# Recognition of a universal stress protein by a helical minibinder

A lone tryptophan, the only one in the target sequence, marks the binding site on this universal stress protein from Sphingomonadaceae. The site also offers glycine-bearing loops with accessible backbone, a patch of leucines and a charged rim. A 70-residue minibinder meets it with its first and third helices.

Target sequence: MERIMVATDGSAGADRAVDRAAYLAHSLSAELVIVTICGDLGASDLRALSRAGEDIGGALDSAADQILADATERAHRSGAGTVRTNSAWGDPAQAIIEMARSEGATMLVVGRRGRGRLTGLVLGSVSQKLTSLAGCAVLVVP

Starting binder: SDERADVVARNLHREMMELIEEYPGFKSYEKEVKRLYKDFLKNADSDKKQLKIIMKMLKLFEKFMDAIEQ

Modelled complex:
């Protein structure tokens, strides 16, 4: 059975990866697993945490849930049927590789860039690591 | 929860160090930002102490953001 995992950080690049993974999952009759690794928090995320007071854990969980909810809705619009979701915290590349293994993913779909500021001629650091280290096929969506 | 705290502290440190590099007016805070992160790492055995340090880092970060948005 094919199992496609797509990693998202809620960025526009990740949205395109979710669209592509959902389409492929539909076309291949594969299971779709959407995962988020909350390891790269930008200024807006950190401002939201500063407003949460001591309930930082709850705020982080809500942020992860929202990313997964938005991605699930997007996947359904792109043709996916039943979608599973999961989240983890830590270094994005390491966590994505470990989740792909534990989910039994036969294909990992990611955006070329995450929320970082890298531009230009090379893959973002996360996608670059995944193409080198993942134990399954990796599709990088520009 | 330790992984969550690590993510928050690491990103707070990175963001504030980037702001210090970009805005000369924040340079006087560089030592404090570095010290807070070192203290966070030193207290890996205490979630409560790490949370207190994160709250200090968040207050400082909010100060930076408020100053920029004026």
């Amino acid at each position: 059975m094919e199992r496609i995992m797509v990693a998202t950080d809620g960025s526009a690049g990740a949205d395109r990866a979710v669209d592509r993974a959902a389409y492929l999952a539909h076309s291949l009759s594969a299971e779709l697993v959407i995962v988020t690794i909350c390891g790269d928090l930008g200024a807006s995320d950190l401002r939201a945490l500063s407003r949460a007071g001591e309930d930082i854990g709850g705020a982080l969980d809500s942020a992860a849930d929202q990313i997964l909810a938005d991605a699930t809705e997007r996947a359904h619009r792109s043709g996916a049927g039943t979608v599973r979701t999961n989240s983890a915290w830590g270094d994005p590349a390491q966590a994505i590789i470990e989740m792909a293994r534990s989910e039994g993913a036969t294909m990992l779909v990611v955006g070329r860039r995450g929320r970082g500021r890298l531009t230009g001629l090379v893959l973002g650091s996360v996608s670059q690591k995944l193409t080198s280290l993942a134990g399954c096929a990796v599709l990088v969506v520009p | 929860s330790d992984e969550r705290a690590d993510v928050v502290a690491r990103n707070l440190h990175r963001e504030m160090m980037e702001l210090i590099e970009e805005y000369p007016g924040f340079k006087s805070y560089e030592k404090e930002v570095k010290r807070l992160y070192k203290d966070f790492l030193k207290n890996a055995d205490s979630d409560k102490k790490q949370l207190k340090i994160i709250m200090k880092m968040l207050k400082l970060f909010e100060k930076f953001m408020d100053a920029i948005e004026q």

All structures and outcomes here are computed, and no laboratory measurement stands behind any of them. Each candidate mutates the best design so far, and its mutations are carried forward only if the prediction improves.

## The first helix along the loop and strands

Introduced into the starting binder, R to L at position 10 and M to F at position 55 produce a predicted loss in binding. Leucine cannot make the arginine's hydrogen bond to the backbone of target G39, and binder R14 also loses its bonds to target D40 and L41. These losses probably outweigh the phenylalanine's added packing against target E54.

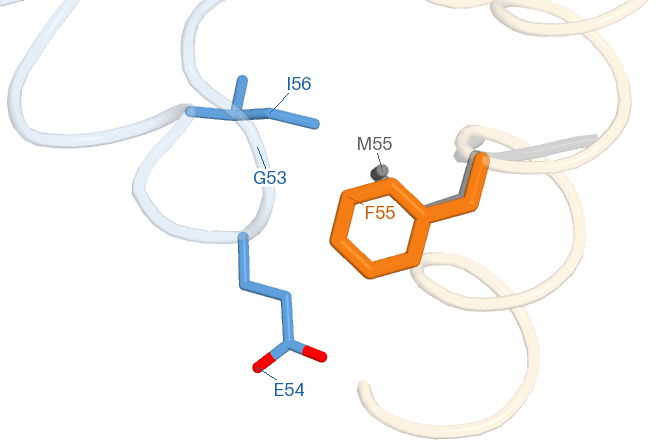
M to F at position 55 beside target G53, E54 and I56, with the old side chain gray, the new one orange and target residues blue. These views use one predicted model apiece and draw its polar contacts as dashes; some don't hold up in repeat predictions, and the text doesn't count them.

Modelled with the target, the candidate with R to K at position 4 and N to S at position 11 is seemingly a stronger binder, and both mutations stay. Lysine preserves the salt bridge to target D61 and the packing against L60 and W89. Serine gives up target G39 and D40, keeps the hydrogen bond to the L41 backbone and touches L46. A smaller polar residue may seat the helix better, though neither mutation is tested alone.

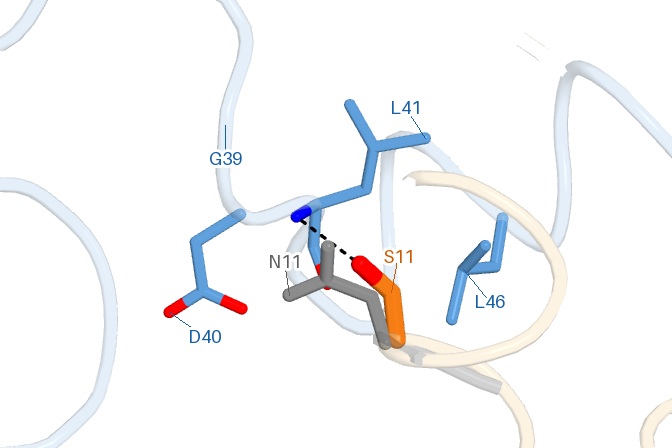
N to S at position 11, with target G39, D40, L41 and L46.

The pair S to Y at position 11 and E to M at position 15 is predicted to underperform the best design so far by a wide margin. No reliable complex emerges. The serine lies against the backbone of target L41, where a tyrosine ring probably lacks room, but replacing the glutamate beside target A43 and L46 may also matter.

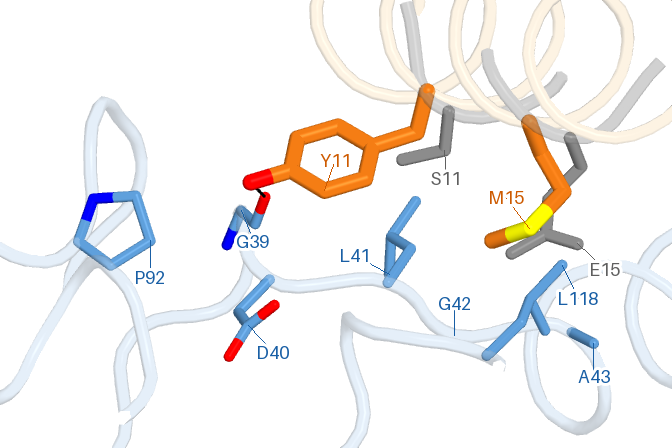
S to Y at position 11 and E to M at position 15, with target residues including G39, D40, L41 and A43.

Introduced together, K to N at position 4, V to Y at position 7, R to H at position 14 and L to H at position 51 produce a large predicted loss in binding. The binder's placement becomes uncertain. Plausible causes include the removal of salt bridges to target D61 and D40, and a bulky ring where valine meets target G39 and L41.

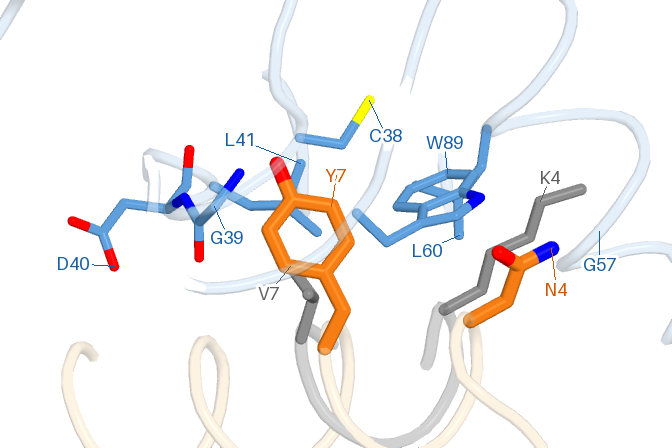
V to Y at position 7 and K to N at position 4, with target residues including G39, L41, L60 and W89.

The candidate with E to D at position 3 and A to F at position 5 appears in the model to bind more strongly, and becomes the best design so far. Aspartate rests against target W89 as glutamate does, and neither residue at position 5 makes a lasting contact. The contacts leave this gain unexplained.

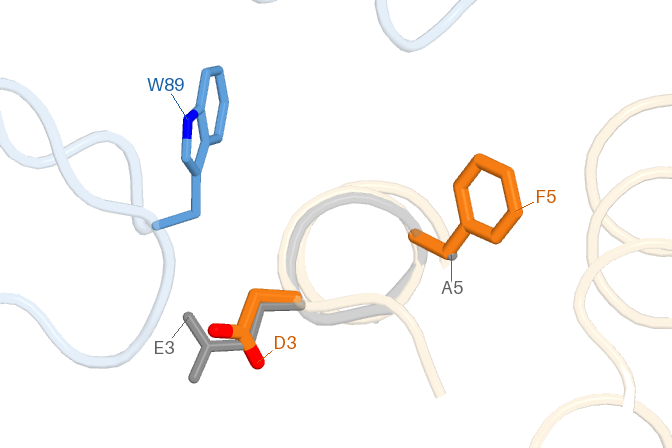
E to D at position 3 and A to F at position 5, with target W89.

## The leucine patch

Against the best design so far, L to K at position 12 with F to L at position 61 is predicted to fall far short. The model finds no dependable arrangement for the pair of proteins. Both original residues cover target L46, and the phenylalanine also reaches A43 and R47. Adding a charge while shrinking that cover probably spoils a hydrophobic contact shared by the two helices.

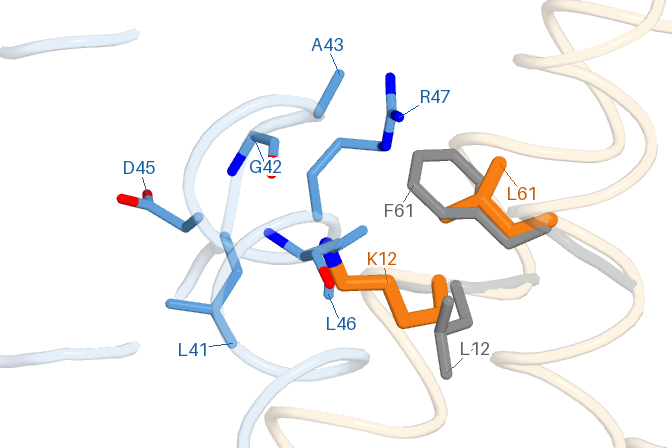
F to L at position 61 and L to K at position 12, laid onto the earlier design's pose near target A43, L46 and R47.

Placed in the best design so far, K to Q at position 4 and V to I at position 8 lower predicted binding. Glutamine still lies against target L60 and W89 but, being neutral, forms no salt bridge with D61. Isoleucine keeps target L49 and adds L60. Either the missing charge or the extra bulk could be responsible.

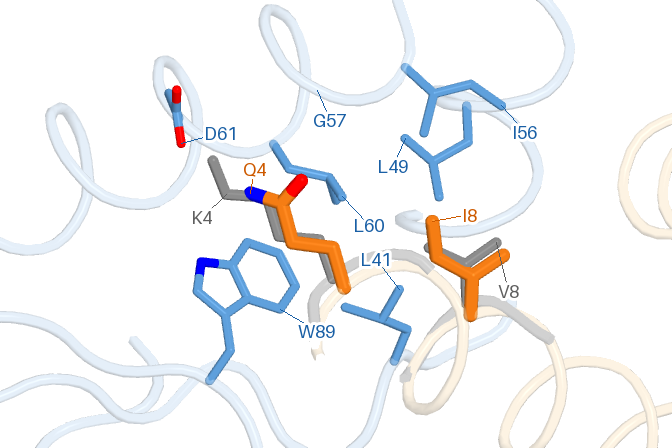
K to Q at position 4 and V to I at position 8, with target residues including L49, L60, D61 and W89.

With V to A at position 7, E to F at position 15, F to R at position 61 and M to H at position 65, the modelled candidate is seemingly a much weaker binder. Its position on the target is unresolved. The valine touches target C38, G39, L41 and W89, while the other replaced residues together cover target A43, L46 and R47. Reduced packing and an arginine facing target R47 are both possible costs.

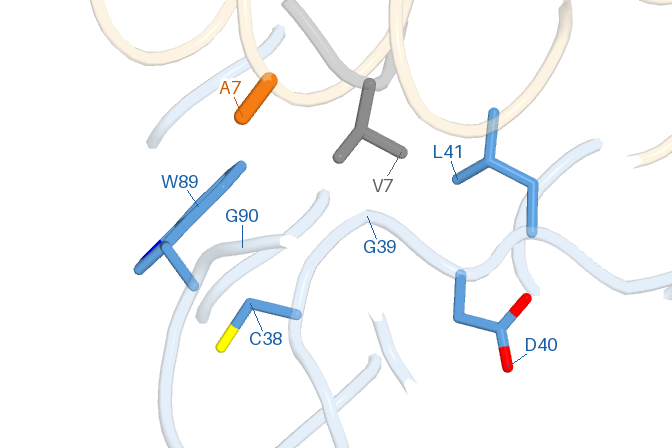
V to A at position 7, with target residues including C38, G39, L41 and W89.

## Around target I56 and the neighbouring loop

The set D to E at position 3, E to K at position 15, L to E at position 51 and M to Y at position 55 is predicted to outperform the best design so far, and is kept. Where leucine only grazes the target, binder E51 hydrogen bonds to the backbone of target I56 and G57, despite the like charge of D55 nearby. The tyrosine covers target G53 and E54, and binder F5 now meets target I56 and G57. These additions may outweigh several contacts lost elsewhere, including those of binder V7 and R14 with target L41, but no single mutation can take the credit.

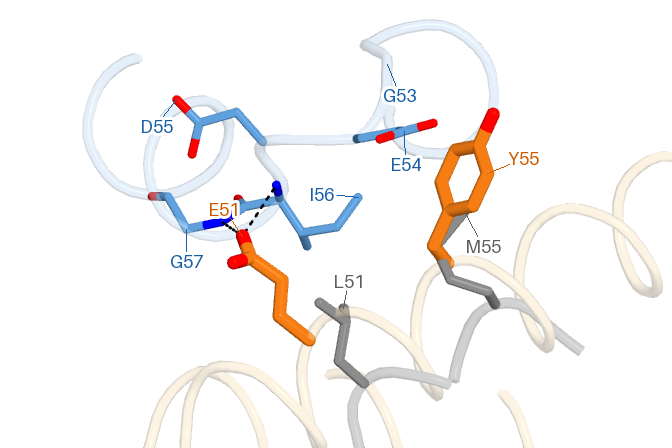
L to E at position 51 and M to Y at position 55, with target G53, E54, D55, I56 and G57.

Introduced into this design, S to I at position 11 and K to P at position 59 produce a steep drop in predicted binding. Isoleucine keeps the serine's packing but forfeits its hydrogen bonds to target D40 and the L41 backbone. The lysine only skims target S50, yet proline may distort the third helix. New hydrogen bonds from binder Y55 to the target loop do not compensate.

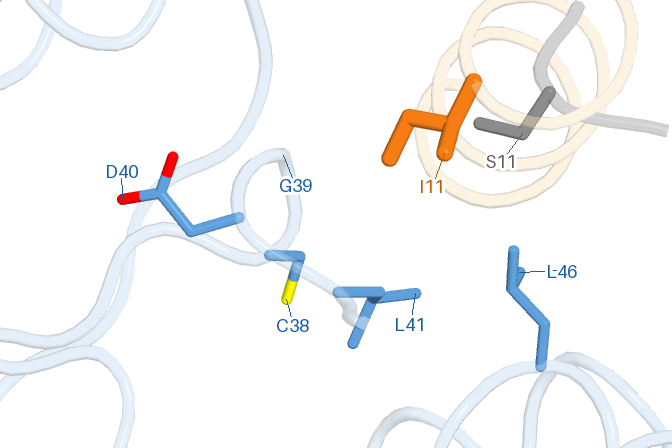
S to I at position 11, with target C38, G39, D40, L41 and L46.

Modelled in complex, the candidate with F to E at position 5 and Y to H at position 55 looks like a weaker binder. Glutamate leaves behind the phenylalanine's contacts with target I56 and G57, while histidine trades target G53 for I56. Lost hydrophobic cover is a reasonable explanation.

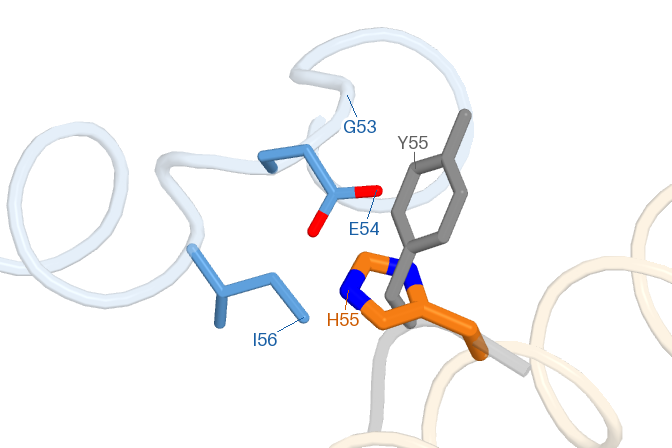
Y to H at position 55, with target G53, E54 and I56.

The pair Y to L at position 55 and E to N at position 62 is expected to trail the best design so far. Asparagine gains hydrogen bonds to target R47 and S50, but leucine exchanges target G53 for I56. Binder F5 and E51 both lose target G57, and binder L58 loses target I56. The fit along this loop seems to matter more than the added bonds.

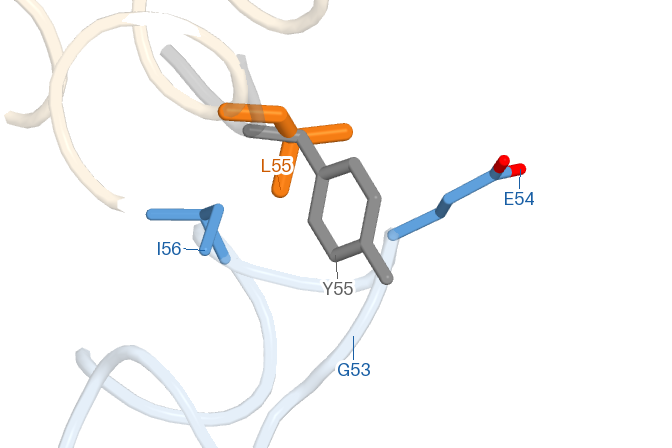
Y to L at position 55, with target G53, E54 and I56.

Made in the best design so far, R to K at position 10 and L to E at position 58 produce a large predicted loss in binding. The binder shifts on the target. Lysine, like leucine earlier, misses the backbone of target G39, so positive charge alone seems insufficient. Glutamate hardly reaches target L49, S50 and I56, a largely nonpolar surface that probably suits leucine far better than a charged group.

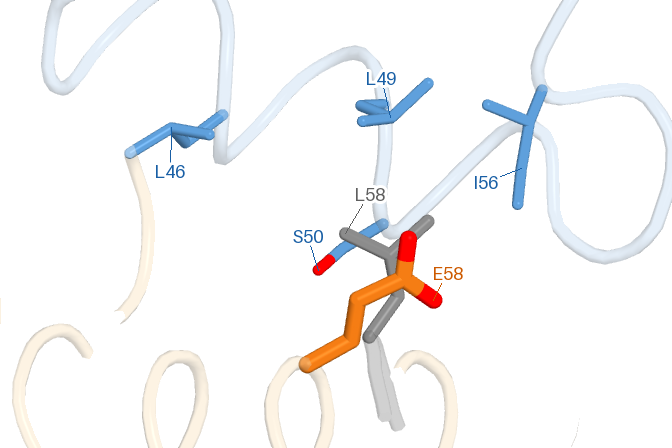
L to E at position 58, with target L46, L49, S50 and I56.

## The hydrophobic centre and its rim

The candidate with V to A at position 8 and D to K at position 66 is, as modelled, seemingly a stronger binder, and both mutations are carried forward. Valine's packing against target L41, L49 and L60 dwindles to light contact with L41 and L60, and the aspartate's salt bridge to target R47 disappears. Binder K4 gains packing against target D61, while binder S11 loses target L46. A smaller residue might let the helix settle, but the contacts do not readily explain the gain.

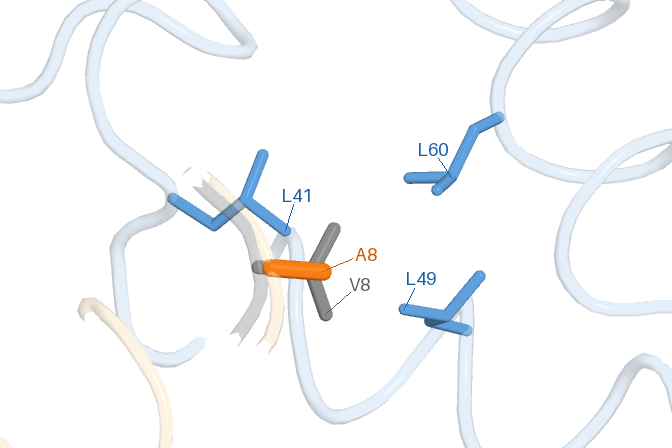
V to A at position 8, with target L41, L49 and L60.

Set against this design, S to R at position 11 with L to E at position 12 is predicted to perform far worse. No trustworthy placement remains. Arginine probably crowds the target's D40 and L41, where serine fits closely, and glutamate, like lysine before it, puts a charge at the position that covers target L46.

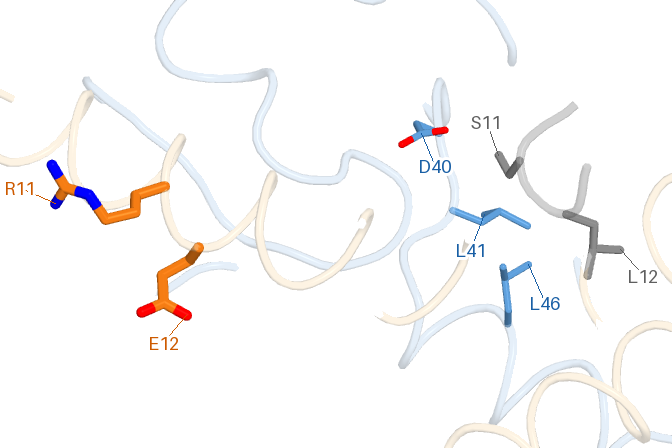
S to R at position 11 and L to E at position 12, laid onto the earlier design's pose near target D40, L41 and L46.

Introduced into the best design so far, K to V at position 15 and L to W at position 58 sharply reduce predicted binding. Valine keeps target L46 and adds A43. Tryptophan retains target L49 and S50 but loses I56, and binder F5 comes away from target I56 and L60. The large ring may disturb the packing of both helices, although its effect is not isolated.

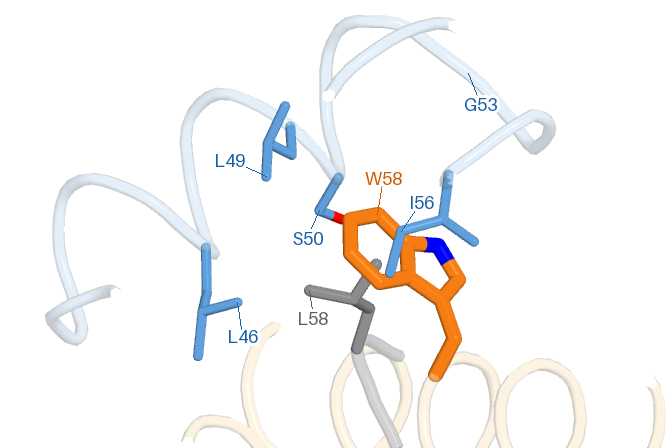
L to W at position 58, with target L46, L49, S50, G53 and I56.

## The interface as a whole

The best design overall is the candidate that introduces A8 and K66 into the binder, alongside the inherited K4, F5, S11, K15, E51 and Y55. It is predicted to bind far better than the starting design, and its interface is modelled with confidence.

Final binder: SDEKFDVAARSLHRKMMELIEEYPGFKSYEKEVKRLYKDFLKNADSDKKQEKIIYKMLKLFEKFMKAIEQ

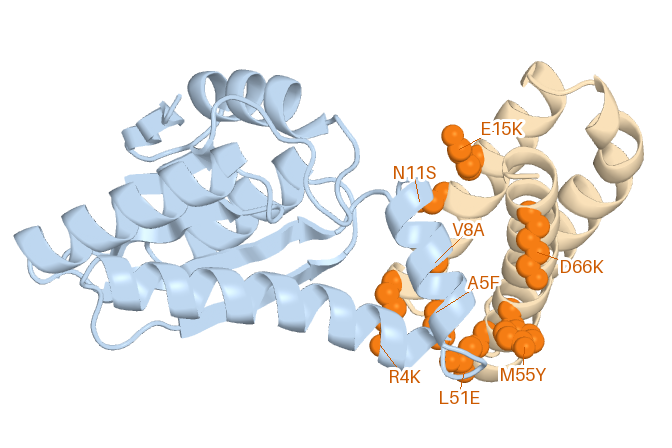
The whole final complex, with the target pale blue, the binder pale orange and side chains that differ from the start as orange spheres.

Because every candidate combines mutations, the preferences of single positions are inferences. On the binder's first helix, the predictions favor a small hydrogen-bonding residue at position 11 for target D40 and L41, with arginines at positions 10 and 14 for the target's G39 backbone and D40. They favor lysine at position 4, which lies along target W89 and pairs with D61, phenylalanine at position 5 over target I56, G57 and L60, and compact nonpolar residues at positions 7 and 8.

Across the hydrophobic centre, they favor leucine at position 12 and phenylalanine at position 61 for target L46, and leucine at position 58 for target L49 and I56. Along the adjoining loop, glutamate at position 51 bonds to target backbone and tyrosine at position 55 covers target G53 and E54. Salt bridges to target R47 appear dispensable. The predictions disfavor bulk at positions 7 and 11, charge at positions 12, 58 and 61, an oversized ring at position 58, and proline within the third helix.